Side-chain variants of a minibinder against a Clostridium DUF3791 protein

The starting design was a 79-residue minibinder whose first helix lay against a mostly helical surface of its target, a DUF3791 domain-containing protein from Clostridium. All structures and binding outcomes here came from prediction, not measurement.

Target sequence: MWVSKINKEEQNIIDYMVVCVNEFAEKFHVNYKQSFNYLNKHNAIKFLLENYEIEHTLSIDDAIEDLVIIARKNGGYLV

Starting design: NEDDPGTPRGRRRRNLIIAALLFTVVMYLKYGGEPEDEEEAEENAELARMARESIAELQRLGFTEDEVIAVARVLAGLQ

Modelled complex:
Amino acid sequence: MWVSKINKEEQNIIDYMVVCVNEFAEKFHVNYKQSFNYLNKHNAIKFLLENYEIEHTLSIDDAIEDLVIIARKNGGYLV
Amino acid sequence: NEDDPGTPRGRRRRNLIIAALLFTVVMYLKYGGEPEDEEEAEENAELARMARESIAELQRLGFTEDEVIAVARVLAGLQ
């Protein structure tokens, strides 16, 4: 019953965010913890959540470029 | 105002908050393993702190810790 309380949209959002964190890590050769902490600290995770409706329709490469841009605007210098 | 908790907009806002909090717990379960060095230990400690805070907030929203962990383990691909 608990699993049915988390609707399919919420599950899809979480799966998408995991993919984005992982693909960012692989593209920029950092481990997954570094990727998550960096993107979270610089409001890129917040951006991804708030803009899920648009971002998940893009190619993963386009979505990752958006995360780079947002993190840079929020004080990130990793890439 | 249309942001009141009983409105469709208020329910969507609640769902996004739940997804964000649960995502943090998922990242902790996937990547919060035994650190290799002091830098990784600091990263793990930060992730663990964020996960603990996220679980506490989910409990305030009406979920038990056991429920949160069970759902997050499924989403993390554990078991």
């Amino acid at each position: 019953m608990w699993v049915s309380k988390i609707n399919k949209e919420e599950q899809n959002i979480i799966d998408y965010m995991v993919v984005c964190v992982n693909e960012f890590a692989e593209k920029f050769h950092v481990n997954y913890k570094q990727s998550f902490n960096y993107l979270n600290k610089h409001n890129a995770i917040k951006f991804l959540l708030e803009n899920y409706e648009i971002e998940h329709t893009l190619s993963i490469d386009d979505a990752i470029e958006d995360l780079v841009i947002i993190a840079r605007k929020n004080g990130g210098y990793l890439v | 105002n249309e942001d009141d908790p009983g409105t469709p907009r208020g329910r969507r806002r609640r769902n996004l908050i739940i997804a964000a909090l649960l995502f943090t717990v998922v990242m902790y379960l996937k990547y919060g393993g035994e650190p290799e060095d002091e830098e990784e230990a600091e990263e793990n400690a930060e992730l663990a702190r964020m996960a603990r805070e996220s679980i506490a907030e989910l409990q305030r929203l009406g979920f038990t810790e056991d429920e949160v962990i069970a759902v997050a383990r499924v989403l993390a691909g554990l078991q």

On binder helix 1, L16, L22, F23 and M27 covered a hydrophobic stretch that included target I14, M17, V18, V21, F36, I45 and L49. Helix 2 met target K33, Q34 and F36, while helix 3 reached toward target W2 and K5, near the N-terminus. Each design was made from the best one so far, called the working design, and compared with it. Residues belong to the binder unless marked as the target's.

1. F23W enlarged a helix 1 phenylalanine that sat among target I14, M17, V18, V21, F36 and I45. In predicted binding, this design underperformed the working design, and F23 was retained. No reliable bound arrangement emerged, so the new contacts were unknown. The indole may have been too large for a pocket that accommodated a phenyl ring.

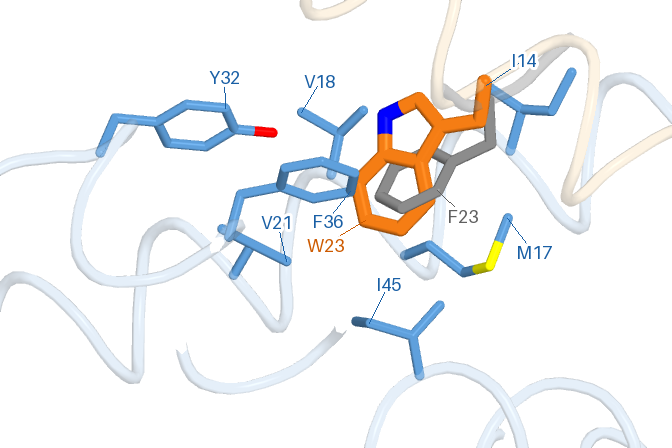
F23W among target I14, M17, V18, V21, F36 and I45, with the old side chain gray, the new one orange and target residues blue. The close-ups each come from a single predicted structure, whose polar contacts are dashed; the discussion ignores those that don't recur across predictions.

2. A20I and F23T placed two β-branched residues in helix 1, where A20 had grazed target L49 and F23 had occupied the hydrophobic pocket. The pair was predicted to be detrimental to binding and was dropped. The binder could not be placed with confidence. A small, polar threonine would probably leave the pocket underfilled, although its effect was not separated from that of A20I.

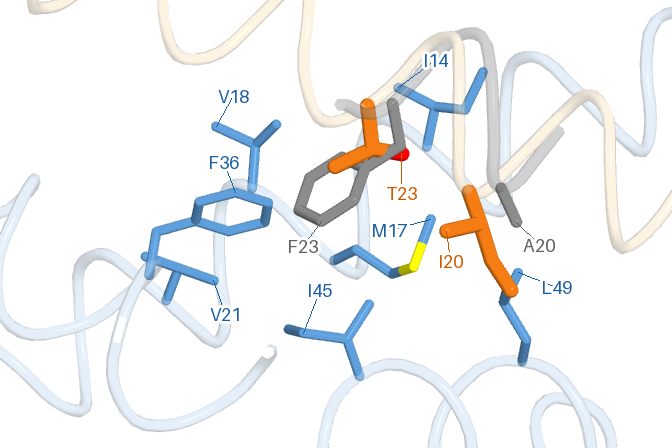
F23T and A20I with target I14, M17, V18, V21, F36, I45 and L49.

3. E67G removed a helix 3 side chain that lay against target W2 and formed a salt bridge with target K5. The computed binding call was essentially no change, and the working design stood. Glycine made only marginal contact with target V3. The lost salt bridge apparently contributed little, as is common for ion pairs at the rim of an interface.

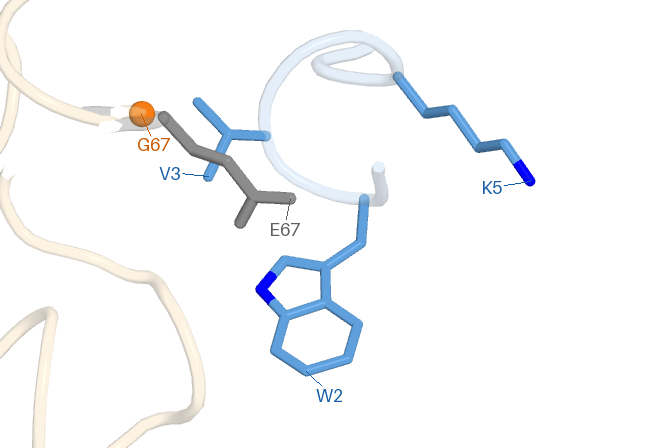
E67G with target W2, V3 and K5.

4. V26W and Y31W introduced two tryptophans late in helix 1. V26 had only brushed target I14 and V18, whereas Y31 had hydrogen-bonded to target N22 and rested against target Y32 and K33. The binder carrying both was predicted to bind less well than the working design and was set aside. Its position on the target was uncertain. Crowding by either indole was a plausible cause.

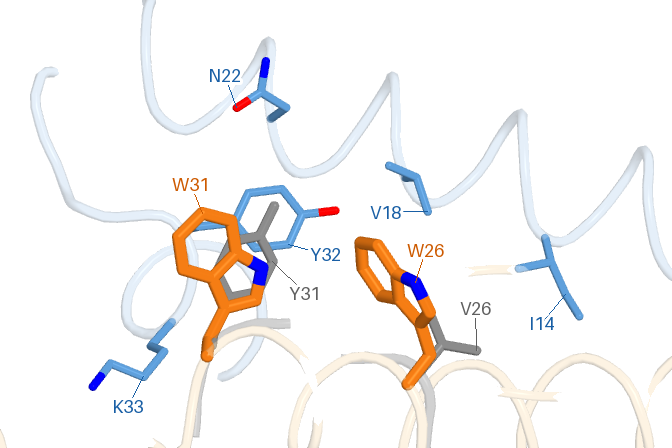
Y31W and V26W with target I14, V18, N22, Y32 and K33.

5. E67Q and L75I altered helix 3, where E67 had engaged target W2 and K5, and L75 had touched target Q11 and I14. Compared with the working design, the pair was predicted to roughly preserve affinity, and it was not carried forward. Q67 stayed against target W2 without the salt bridge, and I75 kept only target I14. The surviving nonpolar contacts seemed to be sufficient.

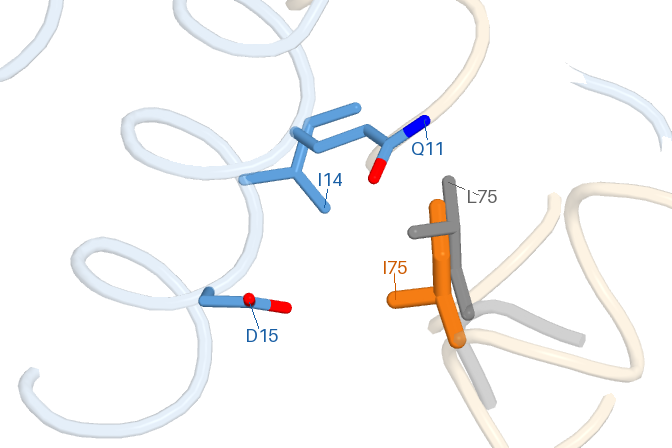
L75I with target Q11, I14 and D15.

6. E40A shortened a helix 2 glutamate that lay alongside target K33 and paired with its charge. The design's predicted standing was about level with the working design, so E40 stayed. Alanine scarcely reached target K33, while E46 gained a contact with target N37. Either that contact compensated or the salt bridge had been worth little.

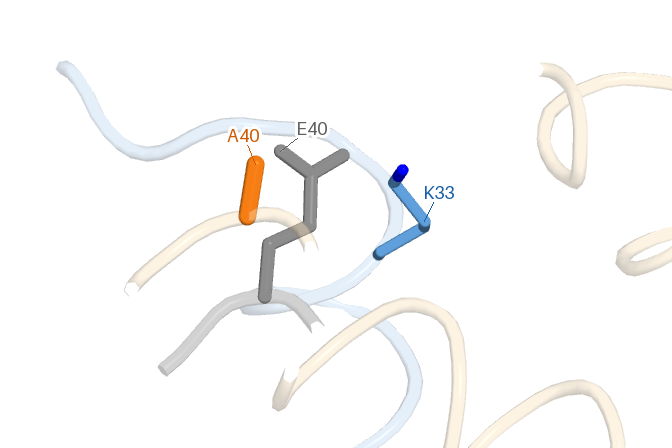
E40A with target K33.

7. N15T changed a helix 1 residue touching target E10, and V71S changed a helix 3 residue touching target W2. The pair was predicted to be strongly beneficial for binding, and this became the working design. T15 contacted both target E9 and E10, while S71 only skimmed target V3 and I6. Along helix 1, I18, A19 and A20 gained contacts with target E10, I13 and L49, respectively. Closer seating of that helix probably explained the gain, but neither edit could be credited alone.

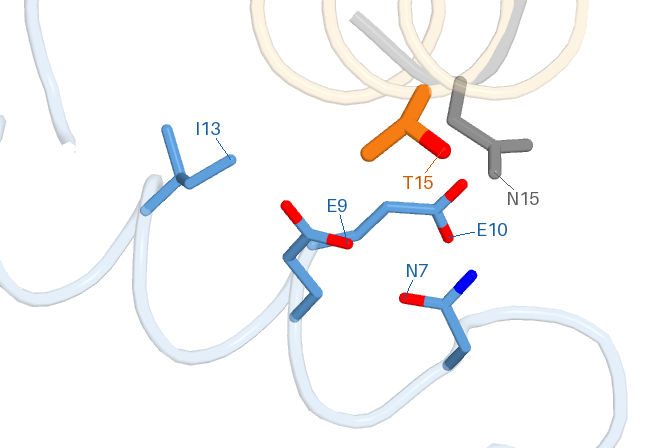
N15T with target N7, E9, E10 and I13.

8. L22R and Y31E put charges into helix 1. L22 had lain against target I6 and I14, and Y31 had touched target Y32 and K33, with a hydrogen bond to target N22 and a backbone hydrogen bond to target K33. The computed call was a large loss of binding, and neither edit was kept. No dependable complex was obtained. Burying arginine between two isoleucines was likely to be costly, although replacing the tyrosine may also have contributed.

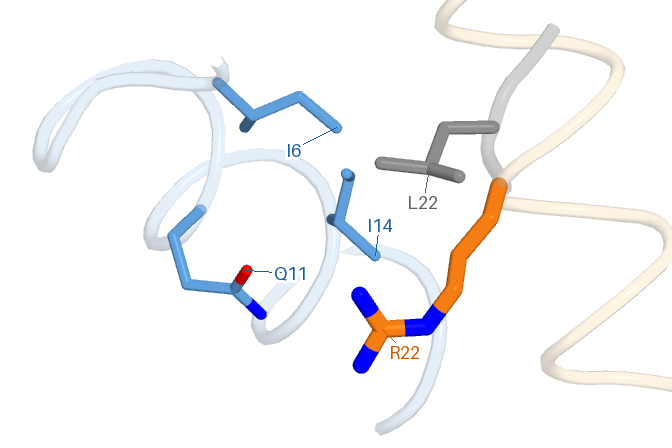
L22R with target I6, Q11 and I14.

9. Y31D replaced the same tyrosine, beside target N22, Y32 and K33, while E67F replaced the glutamate paired with target K5. The binder carrying them approximately matched the working design in predicted binding and did not displace it. D31 lost the bond to target N22 but made a backbone hydrogen bond to target Y32 and took over the salt bridge to target K33 from E40. M27 and K30 also reached target Y32. F67 lay across target S4, K5 and I6, as F63 lost target K5. The new contacts plausibly balanced those given up.

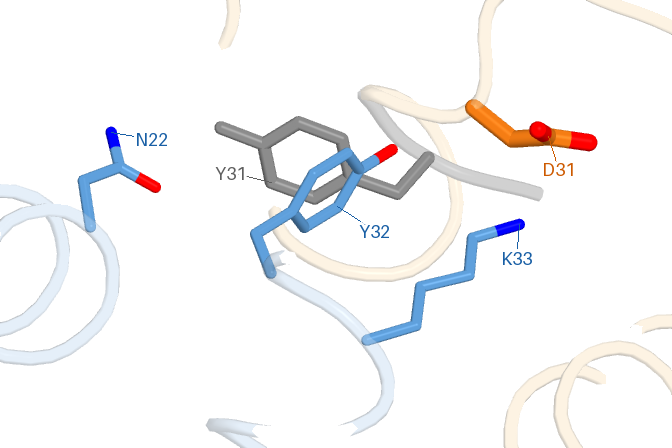
Y31D with target N22, Y32 and K33.

10. A20Y placed a large aromatic residue on helix 1, where alanine had touched only target L49. Relative to the working design, the edit was predicted to enhance affinity greatly, and it was carried forward. Y20 rested against target N40, I45 and L49 and hydrogen-bonded to target N40, while L47 gained a contact with target K33. The tyrosine appeared to fill unused space, with a ring suited to the aliphatic side chains and a hydroxyl suited to the neighbouring amide.

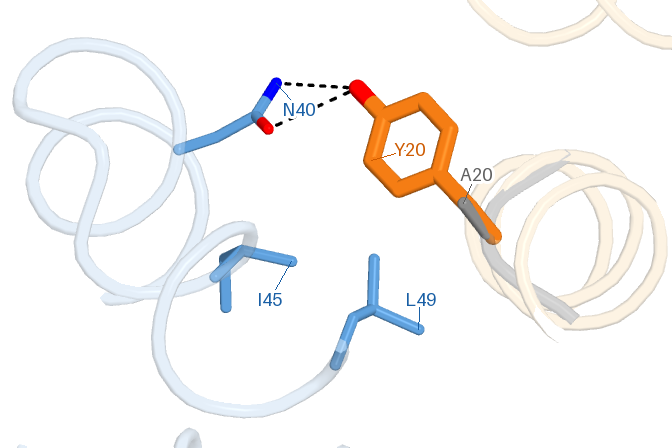
A20Y with target N40, I45 and L49.

11. E43L and N44T changed adjacent helix 2 residues. E43 had made only glancing contact with target N31, K33, Q34 and N37, and N44 had hydrogen-bonded to target K33. In predicted binding, this design outperformed the working design and replaced it. L43 settled against target K33, Q34 and N37, and T44 kept the hydrogen bond. A70 gained target W2, and Y31 regained its backbone hydrogen bond to target K33, although Y31 and L47 no longer packed against that lysine. Leucine may have covered the nonpolar stems of these polar side chains better than glutamate, but the edits were not tested separately.

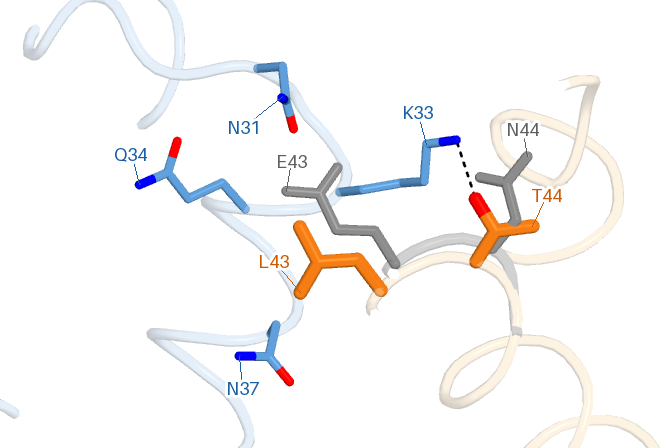
E43L and N44T with target N31, K33, Q34 and N37.

12. F23Y added a hydroxyl to the ring lying among target I14, M17, V18, F36 and I45, and T44D replaced the threonine bonded to target K33. The combination was predicted to be detrimental to binding and was discarded. Y23 kept the same neighbours, D44 formed a salt bridge with target K33, and G33 gained a backbone hydrogen bond to that lysine, while A70 lost target W2. These contacts did not readily explain the loss. Burial of the hydroxyl without a partner was one possibility, and aspartate's low helix propensity was another.

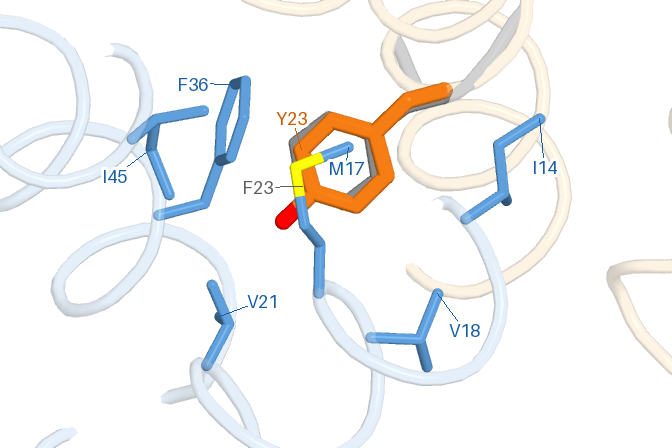
F23Y with target I14, M17, V18, V21, F36 and I45.

13. M50H changed a helix 2 residue resting on target F36, and A70F enlarged a helix 3 residue beside target W2. The predicted effect on binding amounted to no real change, and neither edit was adopted. Both new rings kept their predecessors' partners, while F23 picked up target V21 and T24 picked up target F36. These positions seemed to tolerate aromatic side chains without rewarding them.

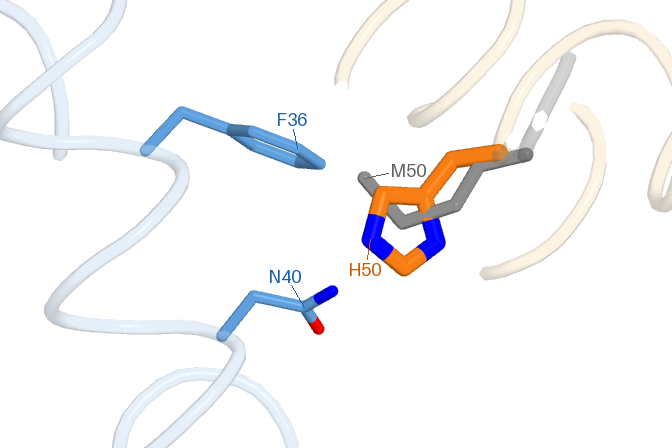
M50H with target F36 and N40.

14. E67R reversed the charge of the glutamate that lay against target K5 in a salt bridge. The binder carrying it was predicted to bind about as well as the working design, which was retained. R67 brought a positive charge close to target K5, and Y31 renewed its packing against target K33. As with glycine, glutamine and phenylalanine, the result suggested that charge at position 67 mattered little, perhaps because solvent screened it.

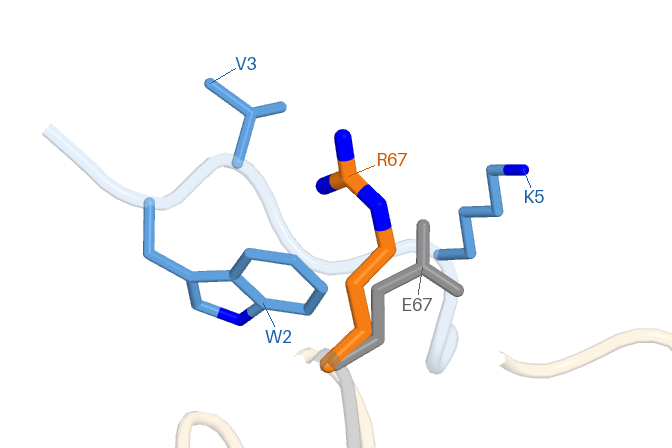
E67R with target W2, V3 and K5.

15. F23L and Y31Q removed two rings from helix 1, one from the hydrophobic pocket and one from beside target N22, Y32 and K33. Compared with the working design, the pair was predicted to reduce affinity, and it was not kept. L23 reached only target M17 and F36, losing target I14, V18 and I45. Q31 made just a backbone hydrogen bond to target Y32. M27 gained target V18 and Y32, while A70 lost target W2. Incomplete filling of the pocket was a likely cause, though Y31Q could have shared in the effect.

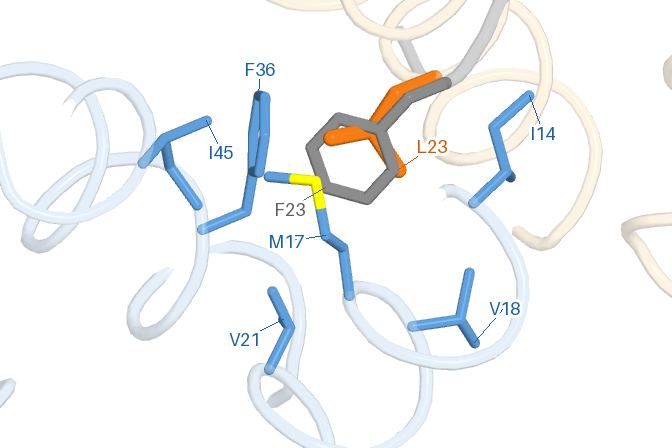
F23L with target I14, M17, V18, V21, F36 and I45.

16. L22I altered the helix 1 leucine against target I6 and I14, and F63M replaced a loop residue against target K5 and I6. The design's computed standing was about equal to that of the working design, which remained in place. I22 kept both partners, whereas M63 hardly reached target I6. F23 added a contact with target V21, and Y31 added one with target K33. A similar aliphatic residue apparently sufficed at position 22, and the loop's ring seemed dispensable.

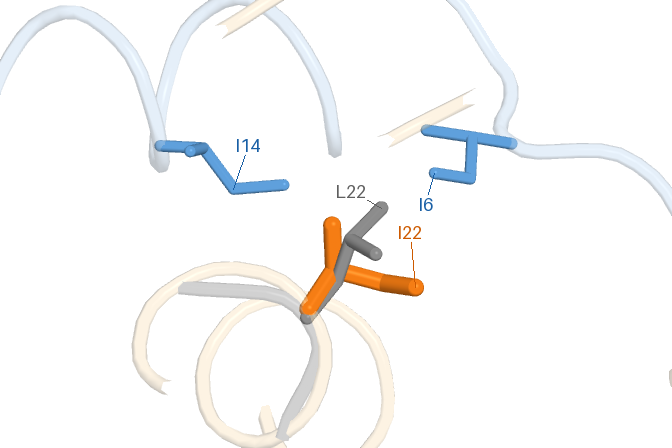
L22I with target I6 and I14.

The best design overall was design 11, which carried N15T, A20Y, E43L, N44T and V71S. It was predicted to bind far better than the starting design, and its interface was modelled with confidence.

Final design: NEDDPGTPRGRRRRTLIIAYLLFTVVMYLKYGGEPEDEEEAELTAELARMARESIAELQRLGFTEDEVIASARVLAGLQ

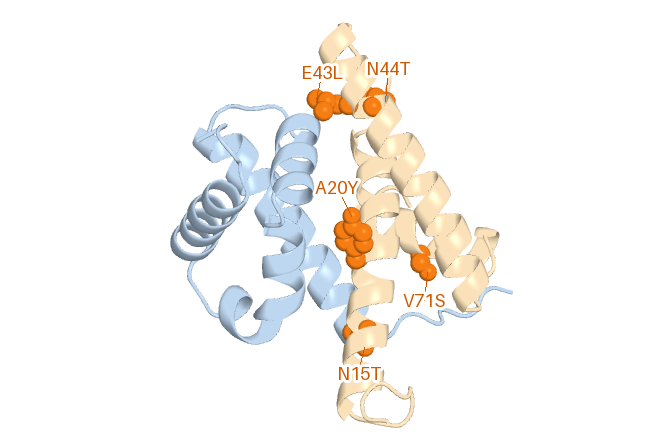
The whole final complex, with the target pale blue, the binder pale orange and the side chains that differ from the start as orange spheres.

Against this target, the predictions favored a closely seated helix 1 with two aromatic anchors: phenylalanine at position 23, among target I14, M17, V18, F36 and I45, and tyrosine at position 20, spanning target N40, I45 and L49. Beside them, an aliphatic residue at position 22 suited target I6 and I14. Threonine at 15 with serine at 71 was favored as a pair, as was leucine at 43 with a hydrogen-bonding threonine at 44, next to target K33. Tyrosine served at position 31, although a design with aspartate there and E67F did about as well.

The predictions disfavored every design that replaced F23, whether with a larger, smaller or more polar residue, although only tryptophan was tested alone. They also argued against the paired tryptophans at 26 and 31 and against arginine at 22 with glutamate at 31. The salt bridges from positions 40 and 67, and the edits tried at 50, 63, 70 and 75, made little computed difference, so the predictions placed well-fitted packing ahead of charge pairing at the rim.